User: An arginine on one of my target's helices sits amid charged side chains from a nanobody. The target is a LuxR C-terminal-related transcriptional regulator from Actinomycetes.

Target: MNSSMGGAHLLTQEDRDLLVLLAECTSDEQIARRALMSVRTVRRRIARIMALLSVNNRYALGIAVSSLDLVAYREGADKVLVGSARP

Starting nanobody: QVQLQESGGGLVQPGGSLRLSCTASESLSSLVNLGWYRQISGKERELVARIDADDDRADYSDSVKGRFTITRDNTKNTVYLQMNSLKRGDTAVYYCNAAKLRGGTVYMIWGQGTQVTVSS

Computed backbone of the complex, before any changes:
Amino acid sequence: MNSSMGGAHLLTQEDRDLLVLLAECTSDEQIARRALMSVRTVRRRIARIMALLSVNNRYALGIAVSSLDLVAYREGADKVLVGSARP
Amino acid sequence: QVQLQESGGGLVQPGGSLRLSCTASESLSSLVNLGWYRQISGKERELVARIDADDDRADYSDSVKGRFTITRDNTKNTVYLQMNSLKRGDTAVYYCNAAKLRGGTVYMIWGQGTQVTVSS
Repeated sequence: MNSSMGGAHLLTQEDRDLLVLLAECTSDEQIARRALMSVRTVRRRIARIMALLSVNNRYALGIAVSSLDLVAYREGADKVLVGSARP
Repeated sequence: QVQLQESGGGLVQPGGSLRLSCTASESLSSLVNLGWYRQISGKERELVARIDADDDRADYSDSVKGRFTITRDNTKNTVYLQMNSLKRGDTAVYYCNAAKLRGGTVYMIWGQGTQVTVSS
């Protein structure tokens, strides 16, 4: 059983918006500028989400987000990057 | 390196109250997630309550909502769980939990646990 299932329902819309930025941006500095936050705040909030989902690093976070279909990500009109249906 | 020490567990009758305390060996501001989990005998450890490290927003499991309150005192590096209207189903080992971000990695930190027994 995926233990992160117990914490995923606690994600706020603000958390989900941040996960979208994490998928779209190439650095924490870019996330911070787009979210109007400090880099420290960005890092701490991402760490909070990781703790809530019981993952230890951002690679594992990406897997969890995709597996749980927590965000939809679109880069341009020709591409959709989403943890769609988990078969 | 970060250590968490729980206290306040014990034996209580149904309907009673207890307050658990968890003291961290460093500033709570260096931690990113503060909370309490419990392990009911024969079951997996489950979230009870958590409090945001940067503000006082708190989240509770449905089974304790309205009965338990999590708070923190940054001057004492301590997180509290006030447990009211206790039920026999609340009998468990309660664990304090925190997370620390270091080098892009989140490290989960657990206390040793404190027993809460709600006896008939």

How do they meet?

Reply: That is the target's Arg48, which forms salt bridges with the binder's Asp52 and Asp59 in CDR2. CDR1 meets the target's Arg44, while CDR3 lies over Ala47, Met50, Ala51 and the loop residue Asn56. Numbering is sequential along each chain. All structures here are models, and every binding outcome is predicted from them, not measured.

Each trial mutates the parent sequence, the best binder so far.

User: Would S29A with L101H be a step backward?

Reply: Yes, predicted binding worsens. In the parent sequence, the binder's Ser29 hydrogen-bonds through backbone to the target's Arg44, and Leu101 rests against Arg43 and Ala47. The variant cannot be placed reliably, so its contacts and the responsible mutation are unknown.

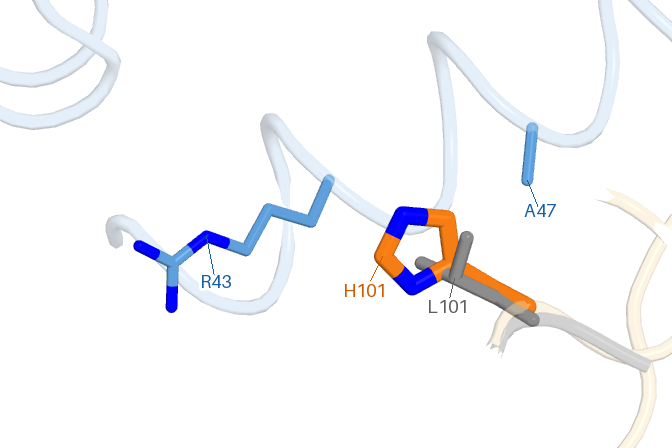
L101H beside the target's Arg43 and Ala47, with the old side chain gray, the new one orange and target residues blue. These views use one predicted model apiece and draw its polar contacts as dashes; a bond that most other predictions lack is treated as absent in the text.

User: Does N33Q tend to improve or spoil binding?

Reply: It improves predicted binding and joins the parent sequence. Asn33 in CDR1 sits against the target's Ala51, whereas the longer glutamine only grazes Arg48, Ala51 and Leu52. The binder also loses Ser29's hydrogen bond and Val106's packing against Asn56, so the contacts don't explain the gain.

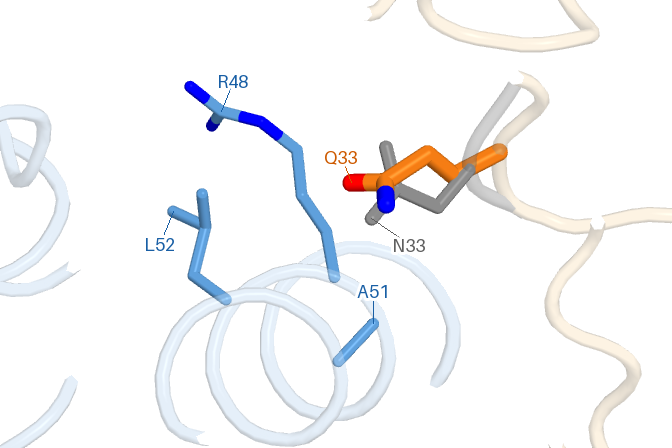
N33Q with the target's Arg48, Ala51 and Leu52.

User: Does D59R with M108F weaken or strengthen the association?

Reply: It strengthens it in the model, and both are kept. Arg59 trades the aspartate's salt bridge to the target's Arg48 for one to Asp15, and lies against Leu52 as well as Leu10. The binder's Asp54 and Asp55 now pair with Arg48. In CDR3, Phe108 keeps methionine's contact with Ala51 and adds Ser54. Either mutation could account for the gain.

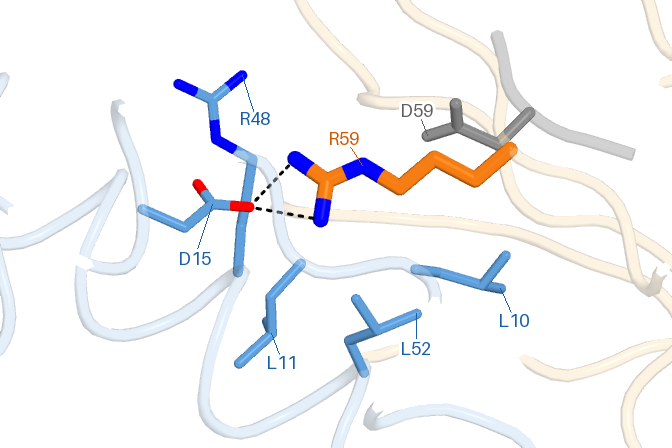
D59R with the target's Leu10, Leu11, Asp15, Arg48 and Leu52.

User: After V106T, does binding go down?

Reply: Yes, predicted binding drops sharply. Val106 in CDR3 nestles against the target's Ala47, Met50 and Asn56, and hydrogen-bonds to Asn56 through backbone. The threonine variant has no trustworthy modelled position. The two side chains are similar in shape, so the likely problem is a hydroxyl on a largely nonpolar patch.

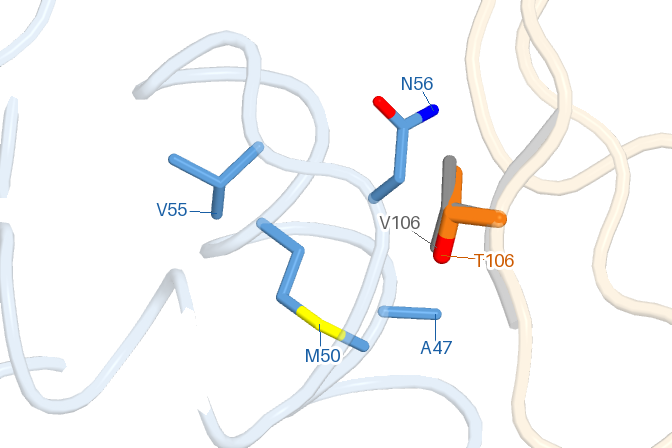
V106T with the target's Ala47, Met50, Val55 and Asn56.

User: State whether Q33D is favourable or unfavourable.

Reply: Favourable, by prediction, and it is carried forward. Gln33 by now rests on the target's Ala51, while aspartate only brushes Ala51 and Arg48. The binder's framework Leu47 gains contact with Leu10. A negative charge may suit this arginine-rich surface, but it forms no salt bridge.

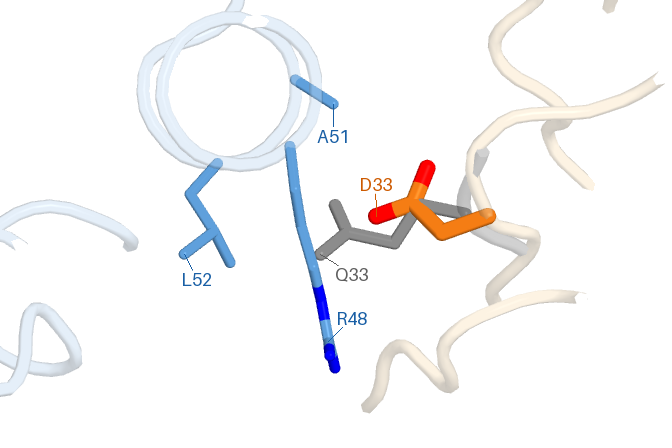
Q33D with the target's Arg48, Ala51 and Leu52.

User: Say whether R59F with V106M hurts or helps.

Reply: It hurts predicted binding badly. Phe59 still touches the target's Leu10, but loses arginine's hydrogen bond to that residue's backbone, its salt bridge to Asp15 and its contact with Leu52. Met106 keeps valine's contacts and adds Ala51. The losses at 59 look the likelier cause, though methionine could also crowd its site.

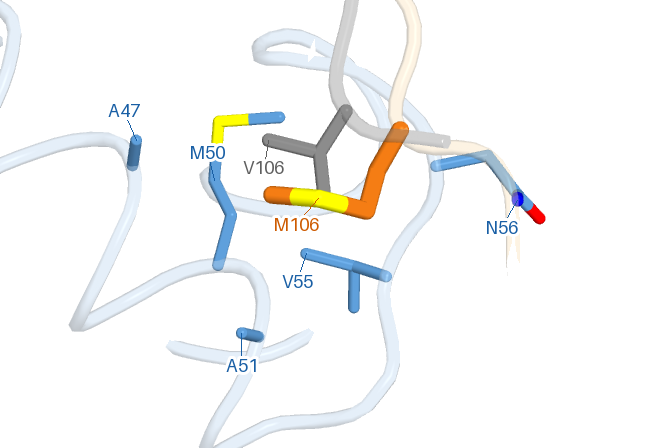
V106M with the target's Ala47, Met50, Ala51, Val55 and Asn56.

User: Would R59W alone be a step backward?

Reply: Yes, a large one in the prediction. Tryptophan covers the target's Leu10, Arg48 and Leu52, but the Asp15 salt bridge and the hydrogen bond to Leu10 disappear. Nonpolar bulk apparently cannot replace those polar interactions.

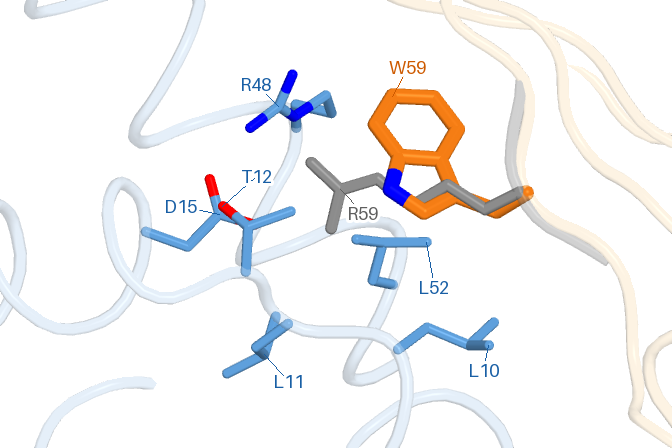
R59W with the target's Leu10, Asp15, Arg48 and Leu52.

User: Does A53W with R59K improve or spoil binding?

Reply: It is predicted to spoil it severely. Lysine preserves arginine's contacts, including the salt bridge to the target's Asp15. Trp53 in CDR2 presses against Arg44, which alanine hardly reaches, and the binder loses both Asp54's salt bridge to Arg44 and Leu101's contact with Arg43. Tryptophan may disturb that region, but lysine cannot be cleared of blame.

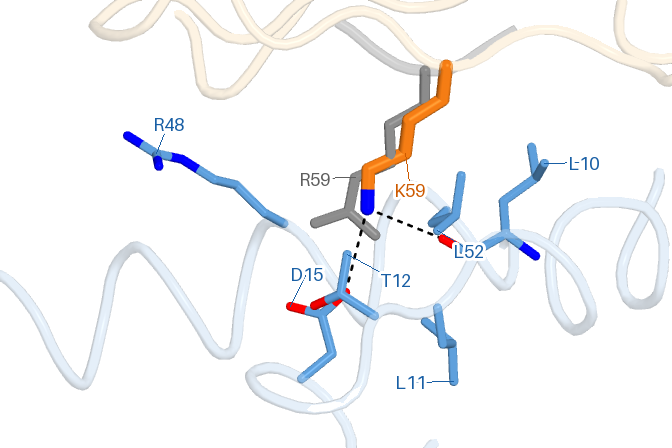
R59K with the target's Leu10, Asp15, Arg48 and Leu52.

User: Does F108H weaken or strengthen the association?

Reply: It greatly weakens the modelled association. Phe108 in the parent sequence spans the target's Ala51, Ser54, Val55 and Asn56, while histidine retains only Ala51. The smaller, more polar ring seems unable to cover the stretch where helix gives way to loop.

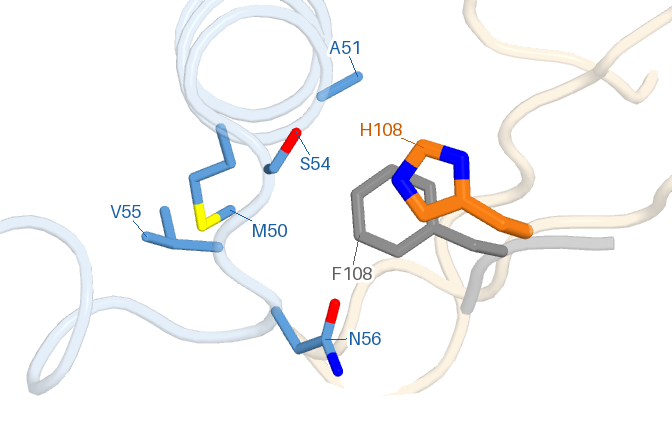
F108H with the target's Ala51, Ser54, Val55 and Asn56.

User: After D33S with G104A, does binding go down?

Reply: No, predicted binding goes up, and both enter the parent sequence. Ser33, like aspartate, skims the target's Arg48 and Ala51, so a charge there seems dispensable. Ala104 in CDR3 keeps glycine's faint contacts with Met50, Asn56 and Asn57 and just reaches Arg58. The binder's Val32 also settles against Arg44. Alanine might stiffen the loop, but neither mutation can be credited alone.

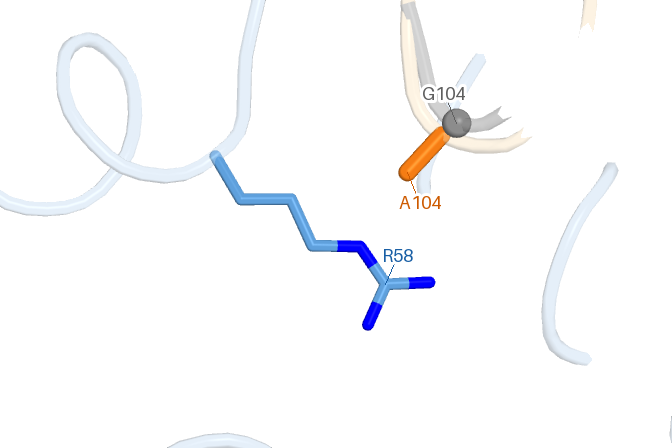
G104A with the target's Arg58.

User: Is V32F with V106A favourable or unfavourable?

Reply: Strongly unfavourable in the model. Phe32 in CDR1 keeps the target's Ala47 and Arg48 but exchanges Arg44 for Ala51. Ala106 holds its hydrogen bonds to Asn56 yet no longer reaches Ala47 or Met50. The binder's Arg50 and Leu101 also lose packing. Too much bulk at 32, too little at 106, or both could be responsible.

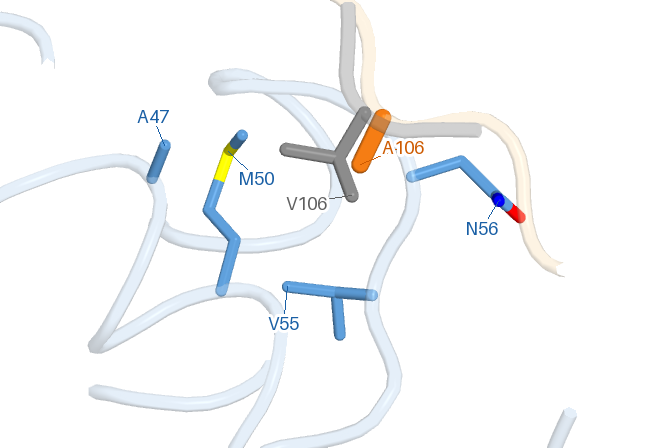
V106A with the target's Ala47, Met50, Val55 and Asn56.

User: Does R59D with F108M hurt or help?

Reply: It hurts predicted binding. Restoring these starting residues lets Asp59 pair with the target's Arg48 again, at the cost of Asp15, Leu52 and the hydrogen bond to Leu10. Met108 touches only Ala51. The binder's Arg57 switches from Glu14 to Asp15, evidently without making up the loss. This supports arginine and phenylalanine as a pair.

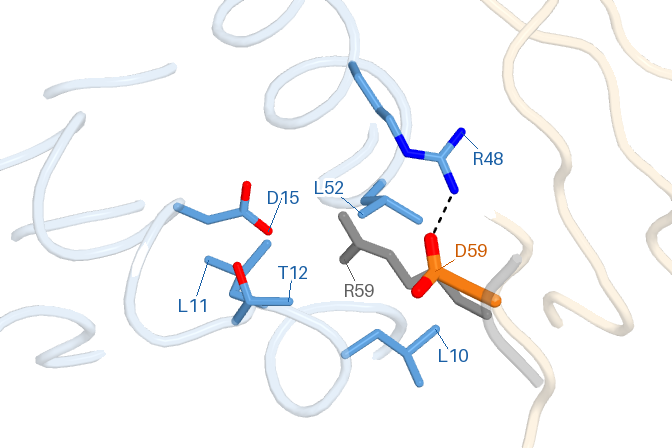
R59D with the target's Leu10, Asp15, Arg48 and Leu52.

User: Would V32I be a step backward?

Reply: No, the prediction is more like standing still, so valine stays. Isoleucine lies against the same target residues, Arg44, Ala47 and Arg48. Its extra carbon seems to fit without adding anything.

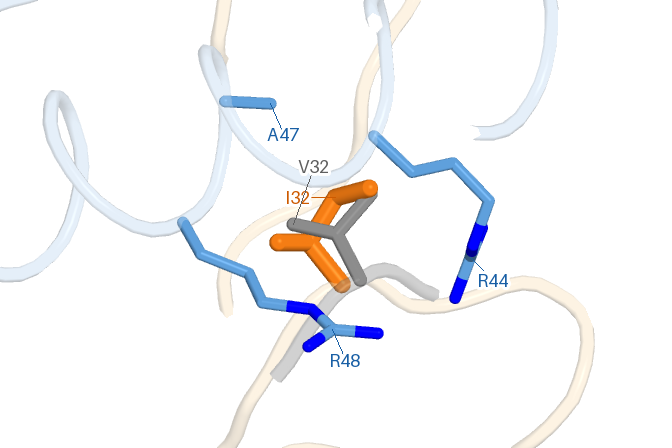
V32I with the target's Arg44, Ala47 and Arg48.

User: Does S29Q with V32W improve or spoil binding?

Reply: It spoils predicted binding by a wide margin. Gln29, like serine, scarcely meets the target's Arg44, and Trp32 keeps valine's partners. However, the binder loses Leu31's backbone hydrogen bond to Arg44 and Asp54's salt bridge to Arg48. The large ring plausibly displaces its neighbours, although glutamine's share is unknown.

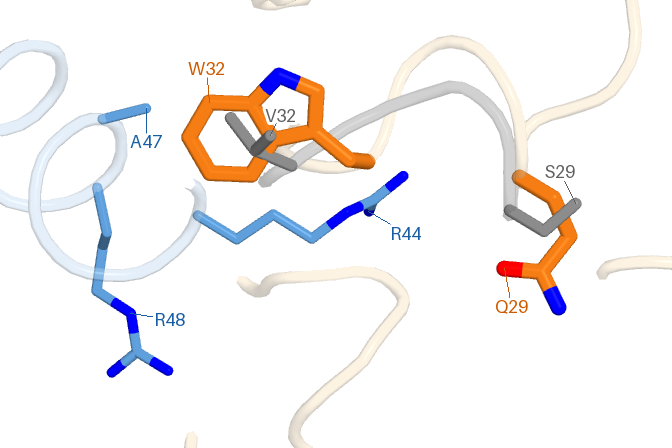
V32W and S29Q with the target's Arg44, Ala47 and Arg48.

User: Does L101Q weaken or strengthen the association?

Reply: It weakens it in the model. Glutamine keeps the target's Ala47 but loses Arg43, and the binder's Val32 slips off Arg44. Leucine probably suits the nonpolar stem of Arg43 better than an amide does.

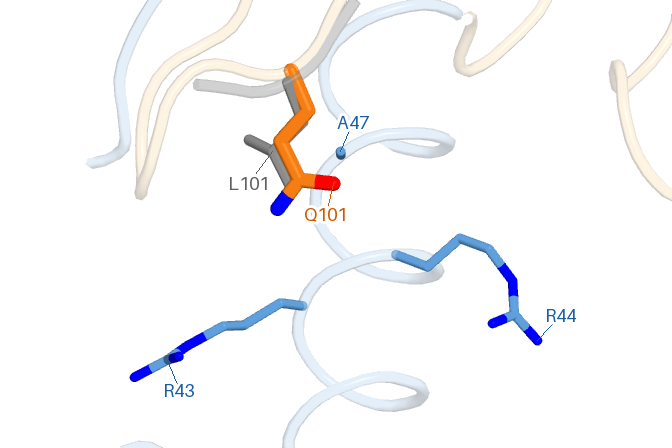
L101Q with the target's Arg43, Arg44 and Ala47.

User: After D52W, does binding go down?

Reply: Yes, predicted binding falls steeply. Asp52 both rests against the target's Arg48 and forms a salt bridge with it. Tryptophan keeps only the packing, which suggests that the charge pairing matters, though its bulk may also interfere.

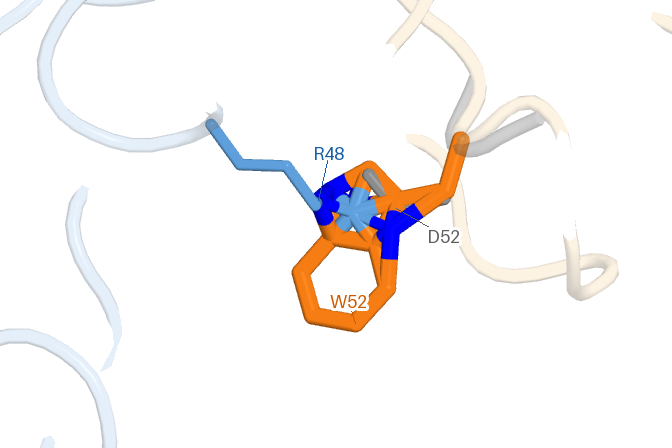
D52W with the target's Arg48.

User: Which design is best overall, and what does this target want?

Reply: The best carries N33S, D59R, G104A and M108F. It is predicted to bind far better than the start, with a confidently modelled interface.

Final nanobody: QVQLQESGGGLVQPGGSLRLSCTASESLSSLVSLGWYRQISGKERELVARIDADDDRARYSDSVKGRFTITRDNTKNTVYLQMNSLKRGDTAVYYCNAAKLRGATVYFIWGQGTQVTVSS

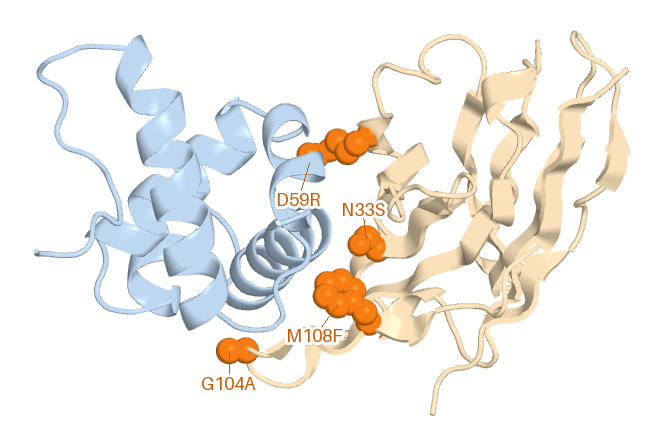
The final complex, with the target pale blue, the binder pale orange and side chains that differ from the start as orange spheres.

The predictions favor matched charges in CDR2. The binder's Asp52 pairs with the target's Arg48, Asp54 with Arg44 and Arg48, and Arg57 with Glu14, while Arg59 reaches Asp15 and the backbone of Leu10.

Elsewhere they favor well-fitted nonpolar side chains on the binder: valine or isoleucine at 32 against the target's helix, leucine at 101 against Arg43 and Ala47, valine at 106 against Ala47 and Met50 with its backbone bonded to Asn56, and phenylalanine at 108 spanning Ala51 and the loop. Ser33 and Ala104 are favored together, though both touch the target only lightly.

They argue against tryptophan at 52 or 59 and against more polar replacements at 101, 106 or 108. Aromatic rings at 32 or 53 and resizing 106 also look risky, though those appear only alongside other mutations.